Biochemist: An arginine sits on a target helix, beside a strand that the nanobody also touches. The target is a nucleotidyltransferase domain-containing protein from Bacteroidota, possibly just one domain of it.

Target sequence: MNIVETVKKEINKISANNDVILFGSRARGDHKRESDWDFLILLGKDAISKKEKKEIRERLYEIELATDQVISSIIHTKSEWEKRAVTPIYQIIKEQGFRA

Starting nanobody: EVQLLESGGGLVQPGGSLRLSCAASGRTFSDHNMGWFRQAPGKGREFVATIRAFRGATYYGDSVKGRFTISRDNSKNTAYLQMNSLRAEDTAVYYCAAADADSYGSSNPYLYPYWGQGTQVTVSS

The two are predicted to dock like this:
Amino acid sequence: MNIVETVKKEINKISANNDVILFGSRARGDHKRESDWDFLILLGKDAISKKEKKEIRERLYEIELATDQVISSIIHTKSEWEKRAVTPIYQIIKEQGFRA
Amino acid sequence: EVQLLESGGGLVQPGGSLRLSCAASGRTFSDHNMGWFRQAPGKGREFVATIRAFRGATYYGDSVKGRFTISRDNSKNTAYLQMNSLRAEDTAVYYCAAADADSYGSSNPYLYPYWGQGTQVTVSS
């Protein structure tokens, strides 16, 4: 089971309406063996509670333990993410992101 | 808001040691992932180390593994970078960074919305 598929499956358990987008060196293909797995996680809901963010972090941590990999993430609602369209990170992910 | 102030930079001989400190102000320091980045003249920003708020996990750039140690003291709202076995190529401005509570930052600088002003480290014989 690859890490991208596993992350998507775990996020589906929290919210079926979601986008999981790989970005960074793993999406570009110029990564090193030790490079992070960088994900943008978008939930199709109005707000994400502190409890939900903790649940996502716990599930990602369990994946790190099982795979001996480092996972970095940005977690937003879909609407909150669109408000960040002018930021460099938004443009980087738009250009290089790979939807899981 | 988080404001960050680095200290502890200076001139050191090759093989020497320095300890950088990053004093943070803000209510929830213990919730932020803390990182160190560096920038040599004419180069891009390089990841050095990160320490997560969650479980205190640490990660290091390849060029510093085994020589540098990141730590944090939540009671003092301070992150530290212990730099041992310094080399000329470690010469750079070192920046402390903090990730927002809703970001899970690691080696990617775009995951860190808060940055200090930097402290110069010069390794020269």
């Amino acid at each position: 089971m690859n890490i991208v598929e596993t992350v998507k499956k775990e996020i589906n358990k929290i919210s079926a309406n979601n986008d999981v987008i790989l970005f960074g060196s793993r999406a570009r293909g110029d990564h090193k063996r030790e490079s992070d797995w960088d994900f943008l996680i978008l939930l199709g809901k109005d707000a994400i509670s502190k409890k939900e963010k903790k649940e996502i972090r716990e599930r990602l941590y369990e994946i790190e333990l099982a795979t001996d990999q480092v996972i970095s993430s940005i977690i937003h609602t879909k609407s909150e993410w669109e408000k960040r369209a002018v930021t460099p990170i938004y443009q980087i992910i738009k250009e290089q992101g790979f939807r899981a | 808001e988080v404001q960050l102030l680095e200290s502890g930079g200076g001139l050191v001989q090759p093989g020497g040691s320095l300890r950088l400190s990053c004093a943070a102000s803000g209510r929830t320091f213990s919730d932020h992932n803390m990182g160190w980045f560096r920038q040599a003249p004419g180069k891009g920003r390089e990841f050095v180390a990160t320490i997560r708020a969650f479980r205190g996990a640490t990660y290091y750039g390849d060029s510093v593994k085994g020589r540098f140690t990141i730590s944090r003291d939540n009671s003092k709202n301070t992150a530290y970078l212990q730099m041992n076995s310094l080399r000329a190529e470690d010469t750079a401005v070192y920046y402390c960074a903090a990730a927002d509570a809703d970001s899970y930052g690691s080696s990617n600088p775009y995951l860190y919305p808060y940055w200090g002003q930097g402290t110069q480290v010069t390794v020269s014989s």

How do the two meet?

Structural biologist: Every structure and binding outcome here is computed, and none is measured. Numbering runs sequentially along each chain, without an antibody scheme. That arginine is the target's R57. The binder's CDR2 lies against E58, Y61 and E64 on the same helix. CDR3 touches R57, follows the target strand around S73 and reaches D36 and I89.

Biochemist: What does S106L do in CDR3?

Structural biologist: Predicted affinity is lower than for the starting design. The serine hydrogen-bonds to target D36, which a leucine side chain cannot do. That loss may be the cause, but the variant has no reliable pose to inspect.

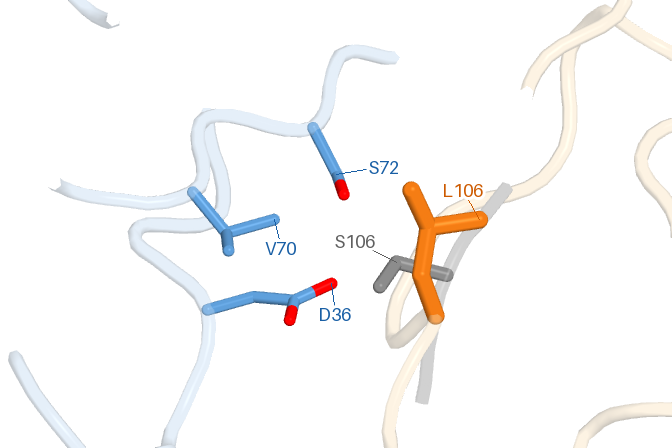
S106L near target D36, V70 and S72, with the old side chain gray, the new one orange and target residues blue. The close-ups each come from a single predicted structure, whose polar contacts are dashed; the description keeps to bonds found in a majority of the models.

Biochemist: And R52P with Y59F, both in CDR2?

Structural biologist: Predicted affinity is far lower, and the binder's placement becomes uncertain. R52 normally makes a salt bridge with target E64 and a hydrogen bond to the I71 backbone, while Y59 rests on V70. Proline can replace neither arginine interaction, which I suspect matters more than the missing tyrosine hydroxyl, though the two change together.

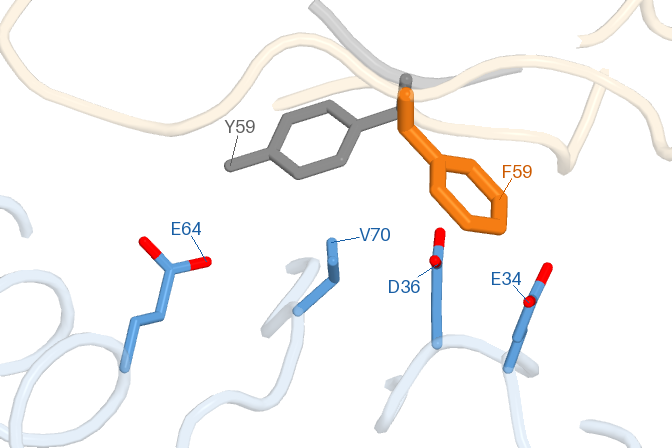
Y59F beside target E34, D36, E64 and V70.

Biochemist: What about R55F and Y59I in that loop?

Structural biologist: They leave predicted affinity about the same. F55 gives up arginine's salt bridge with target E58 but lies against E58 and Y61, and I59 still covers V70. Elsewhere, binder F54 loses its packing on Y61, and D102 its packing on K53. The salt bridge looks dispensable here, but the starting design remains the running best.

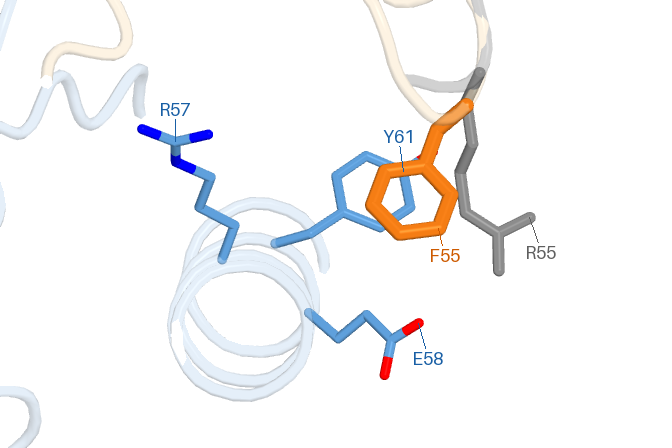
R55F with target R57, E58 and Y61.

Biochemist: Suppose the pair is R52Y and R55G?

Structural biologist: Then predicted affinity is much lower, with no dependable pose. Both arginines form salt bridges to the target helix, at E64 and E58, and glycine also removes the side chain lying on Y61. Losing so much together could explain the result, without telling us each mutation's share.

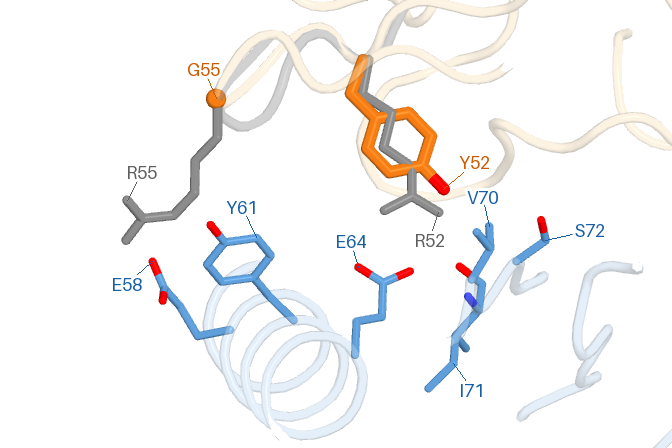
R52Y and R55G laid onto the earlier design's pose, near target E58, Y61, E64 and I71.

Biochemist: How does S103G fare in CDR3?

Structural biologist: Predicted affinity is essentially unchanged. Serine only grazes target R57 and S73, and glycine brushes those and I74. Binder L111 gains packing on F23 and I89, while Y104 loses it on R57 and S73, and Y110 on I89. These shifts may cancel, and the mutation is not kept.

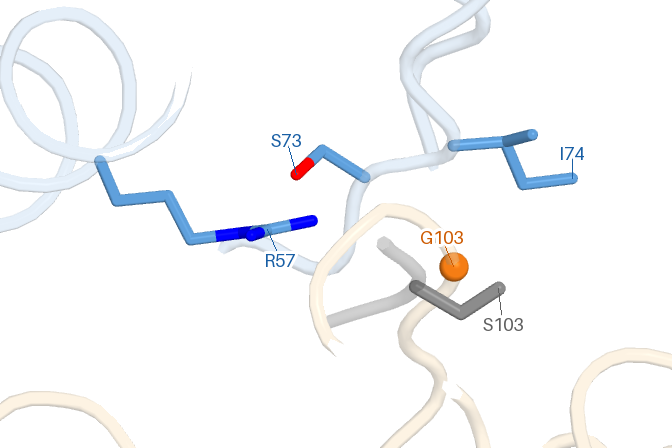
S103G near target R57, S73 and I74.

Biochemist: Back in CDR2, what comes of R55V with Y59R?

Structural biologist: Lower predicted affinity, and a pose too uncertain to read. Valine cannot reproduce R55's salt bridge with target E58 and has less reach toward Y61. Arginine puts a charge where Y59 meets the nonpolar V70. Either could contribute.

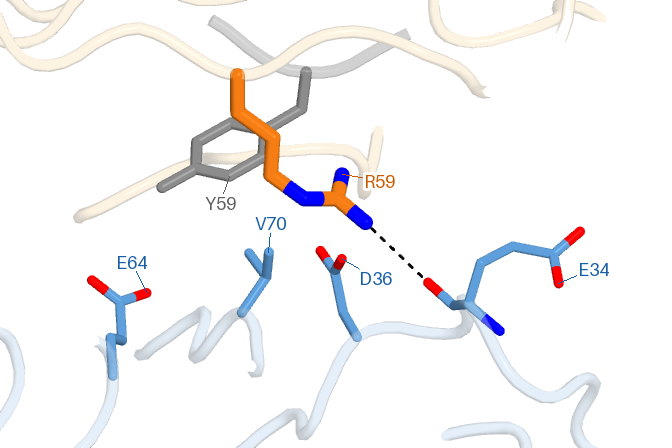
Y59R among target E34, D36, E64 and V70.

Biochemist: And R55Y by itself?

Structural biologist: There is no real change in predicted affinity. Tyrosine keeps the contact with target Y61 and drops the E58 salt bridge. Binder F54 picks up K54, while D102 loses its packing on K53 and S106 its hydrogen bond to D36. A ring seems an adequate substitute at 55, but the running best stays as it is.

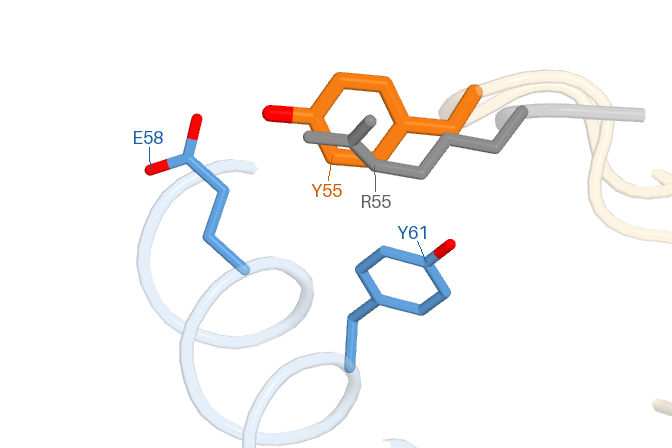
R55Y against target E58 and Y61.

Biochemist: What happens with D102E and Y104E in CDR3?

Structural biologist: Predicted affinity is higher, and this variant becomes the running best. Like the tyrosine, E104 lies against target R57 and pairs its backbone with S73, but it adds a salt bridge to R57. D102 has a salt bridge with K53 yet sits near the like-charged E80. E102 leaves both, rests on H76, and uses its backbone to hydrogen-bond with R57 and the I75 backbone. Binder Y110 also trades I92 for F23. Better charge matching and extra strand pairing are both plausible reasons, and the credit belongs to the pair.

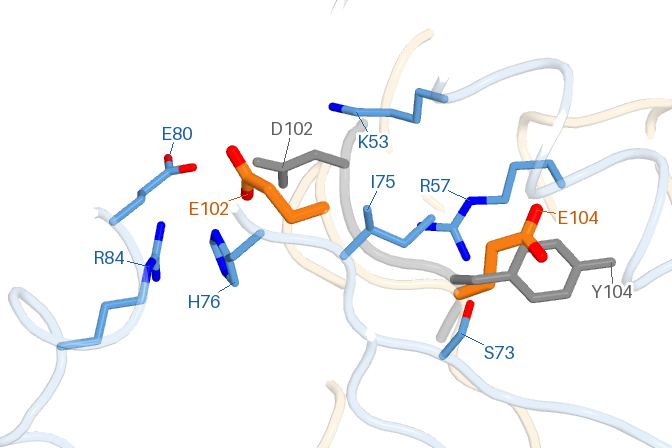
D102E and Y104E with target K53, R57, S73, I75, H76 and E80.

Biochemist: From that design, what does E104F do?

Structural biologist: It gives lower predicted affinity. The ring lies against target R57, S72 and S73 and preserves the backbone pairing, but the R57 salt bridge goes. Binder E102 also swaps H76 packing for a salt bridge with K53. I infer that a negative charge beside R57 is worth more than broader packing, so E104 stays.

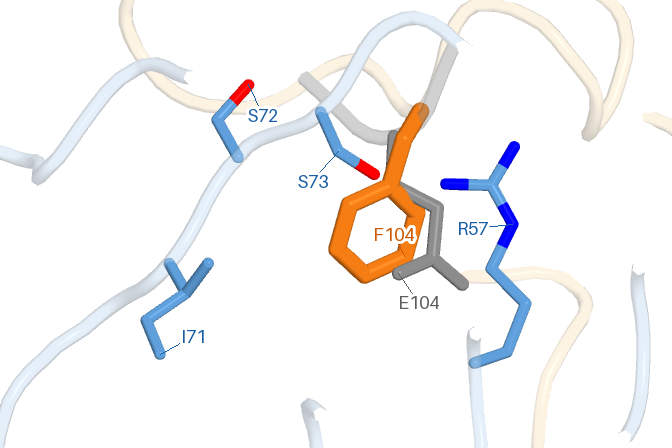
E104F beside target R57, I71, S72 and S73.

Biochemist: How about F54S with R55Y in CDR2?

Structural biologist: Predicted affinity is lower than for the running best. F54 spreads across target R57, E58 and Y61, whereas serine makes no lasting contact. Y55 lies against E58 and Y61 and hydrogen-bonds to E58. Since R55Y alone is neutral in the starting design, the missing ring at 54 is the likelier cause.

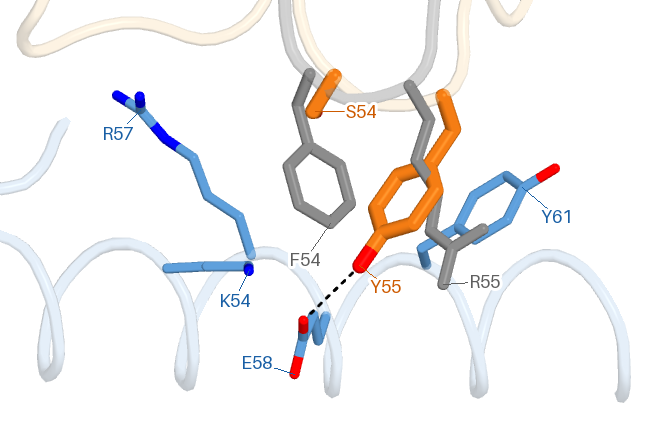
F54S and R55Y facing target K54, R57, E58 and Y61.

Biochemist: And Y59R in CDR2 with E104W in CDR3?

Structural biologist: That combination has far lower predicted affinity. In the running best, Y59 hydrogen-bonds to target E64. Arginine exchanges that for a D36 salt bridge and a hydrogen bond to the E34 backbone, still touching V70. W104, like phenylalanine, covers R57, S72 and S73 without a salt bridge. Binder hydrogen bonds from E102 to R57, S106 to S72 and N108 to D38 also disappear. New contacts form, but apparently do not compensate.

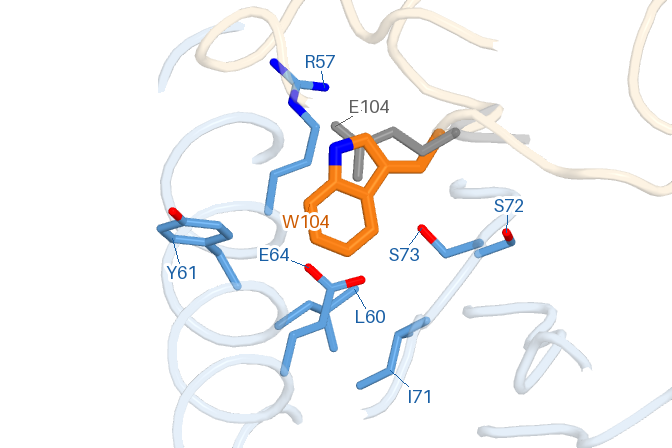
E104W near target R57, Y61, E64, S72 and S73.

Biochemist: What do G105L and Y110V do together in CDR3?

Structural biologist: Predicted affinity comes out much lower, and no pose can be trusted. G105 just skims target S72, next to the paired backbones, so a leucine might crowd the strand. Valine cannot supply Y110's hydrogen bond to D38 and offers less surface to F23 and I89. Their effects cannot be separated.

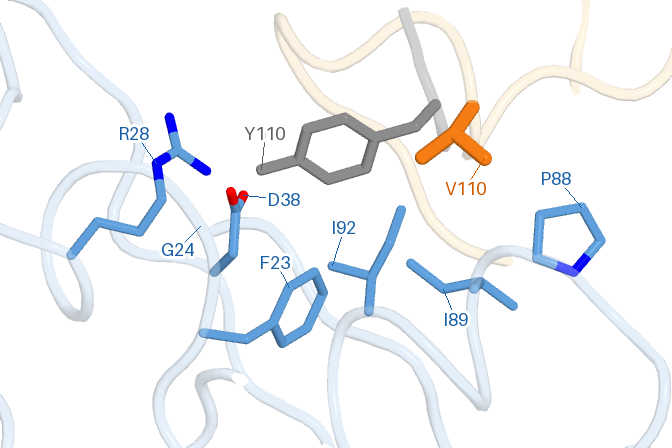
Y110V with target F23, D38, I89 and I92.

Biochemist: What about R52V in CDR2 alongside D100Q in CDR3?

Structural biologist: Far lower predicted affinity, again without a credible pose. D100 has no persistent target contact, while R52 holds both E64 and the I71 backbone of the target. Every replacement of R52 so far accompanies a large loss, which points to the arginine, although each comes with another mutation.

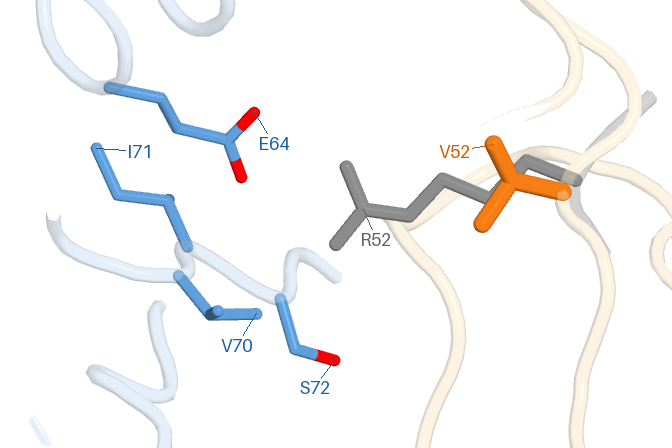
R52V near target E64, V70, I71 and S72.

Biochemist: And S107G, in CDR3?

Structural biologist: Predicted affinity holds about level. Serine hydrogen-bonds to target D36 through both backbone and side chain, and glycine retains the backbone bond. Binder S106 gains a hydrogen bond to S72, and Y110 shifts from F23 and I89 to I92. The hydroxyl appears optional, though the running best keeps it.

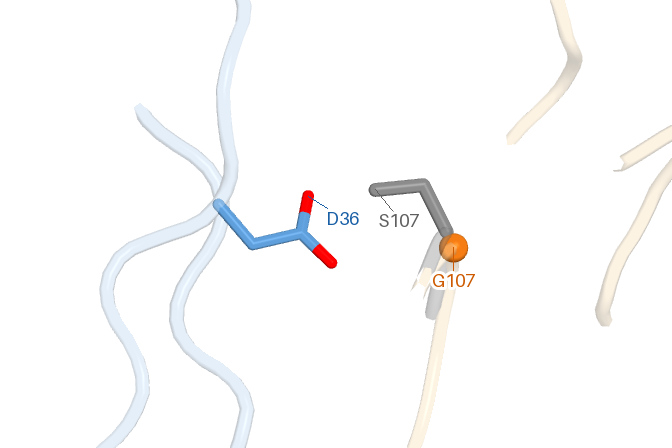
S107G next to target D36.

Biochemist: How do E102I and G105K fare in the same loop?

Structural biologist: With those, predicted affinity is far lower and the pose is unresolved. E102 rests on target H76 and bonds through its backbone to R57 and I75. Isoleucine could in principle keep the backbone bonds. Lysine adds bulk and charge where glycine skims S72, so crowding at 105 is again a suspect, though not an isolated one.

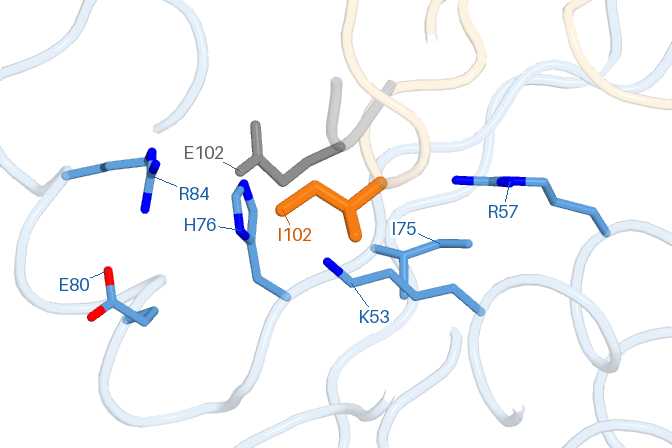
E102I among target K53, R57, I75 and H76.

Biochemist: What does Y110D do on its own in CDR3?

Structural biologist: Predicted affinity is higher, making this the running best. Tyrosine lies against target F23 and I89 and hydrogen-bonds to D38, while aspartate touches only I92. The contacts do not explain the gain. Perhaps the large ring fits awkwardly despite its interactions.

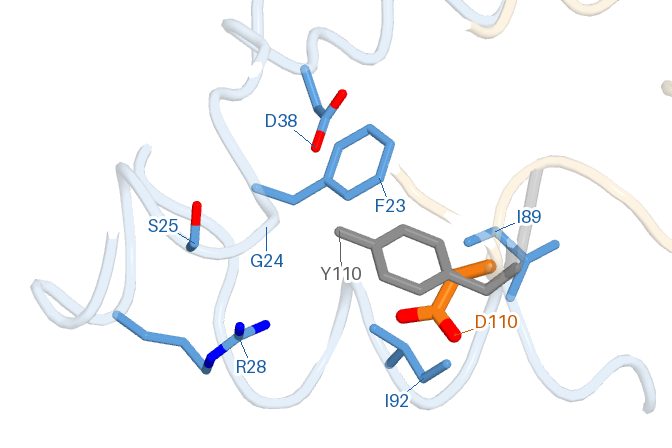
Y110D with target F23, D38, I89 and I92.

Biochemist: And Y59R alone, on that background?

Structural biologist: The result is lower predicted affinity. Arginine again reaches target D36 and the E34 backbone and stays on V70, but loses tyrosine's hydrogen bond to E64. With the mutation isolated, a new salt bridge evidently does not guarantee a gain. Tyrosine may simply fit better between V70 and E64, and it stays.

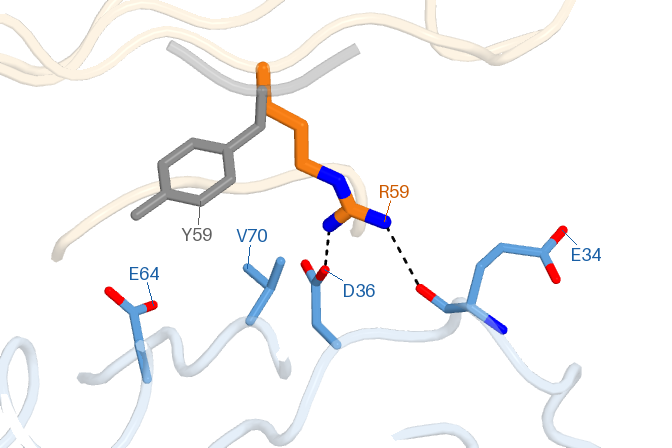
Y59R alongside target E34, D36, E64 and V70.

Biochemist: What comes of A101P with L111F in CDR3?

Structural biologist: Predicted affinity is far higher, and both mutations enter the running best. L111 touches target F23 and I74, and phenylalanine extends that to D38, S72 and S73. Position 101 stays peripheral, grazing R57 instead of K53. In CDR2, R52 gains a hydrogen bond to target S72 and Y59 settles against E64. The ring probably fills its site better, and proline may stiffen the loop, but neither is tested alone.

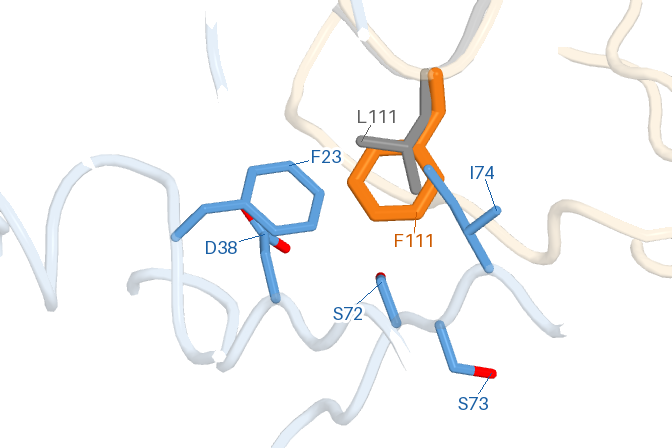
L111F against target F23, D38, S72, S73 and I74.

Biochemist: And F54Y in CDR2 with D110Y in CDR3?

Structural biologist: Predicted affinity is much lower. Y54 stays on target R57 and E58 and adds a hydrogen bond to E58, but loses Y61. Y110 leaves I92 and regains F23, I89 and D38. This reverses a favorable mutation, which probably accounts for some of the loss, and the share due to F54Y is unknown.

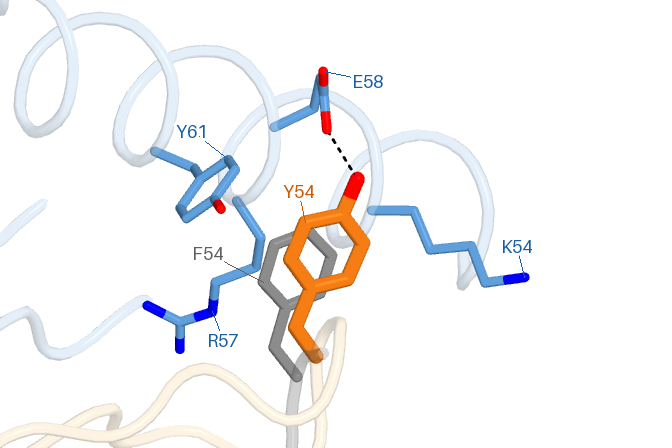
F54Y facing target K54, R57, E58 and Y61.

Biochemist: Which design comes out best overall?

Structural biologist: The one carrying A101P, D102E, Y104E, Y110D and L111F, all in CDR3. Its predicted affinity is far higher than the starting design's, and its interface is modelled with confidence.

Final nanobody: EVQLLESGGGLVQPGGSLRLSCAASGRTFSDHNMGWFRQAPGKGREFVATIRAFRGATYYGDSVKGRFTISRDNSKNTAYLQMNSLRAEDTAVYYCAAADPESEGSSNPDFYPYWGQGTQVTVSS

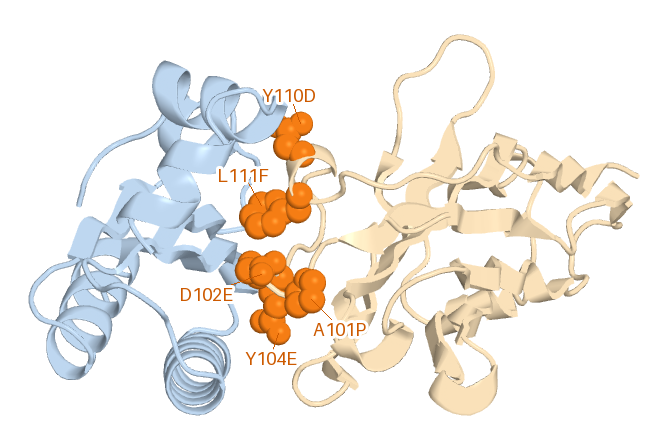
The whole final complex, with the target pale blue, the binder pale orange and side chains that differ from the start as orange spheres.

Biochemist: So what does this target want from a binder?

Structural biologist: The predictions favor a CDR3 that pairs its backbone with the target strand at S73 and I75. Binder 104 suits a glutamate that meets target R57, with another glutamate at 102 resting on H76. They favor phenylalanine at 111 against target F23 and I74, together with proline at 101, and aspartate over tyrosine at 110.

In CDR2, they favor arginine at 52 for target E64 and the I71 backbone, phenylalanine at 54 across the helix, and tyrosine at 59 between V70 and E64. Binder 55 tolerates arginine or an aromatic ring against Y61, and 103 and 107 tolerate glycine.

They disfavor aromatic rings in place of E104, arginine at 59 and leucine at 106. Replacing R52, shrinking F54 or enlarging G105 also looks costly, though that evidence comes only from paired mutations.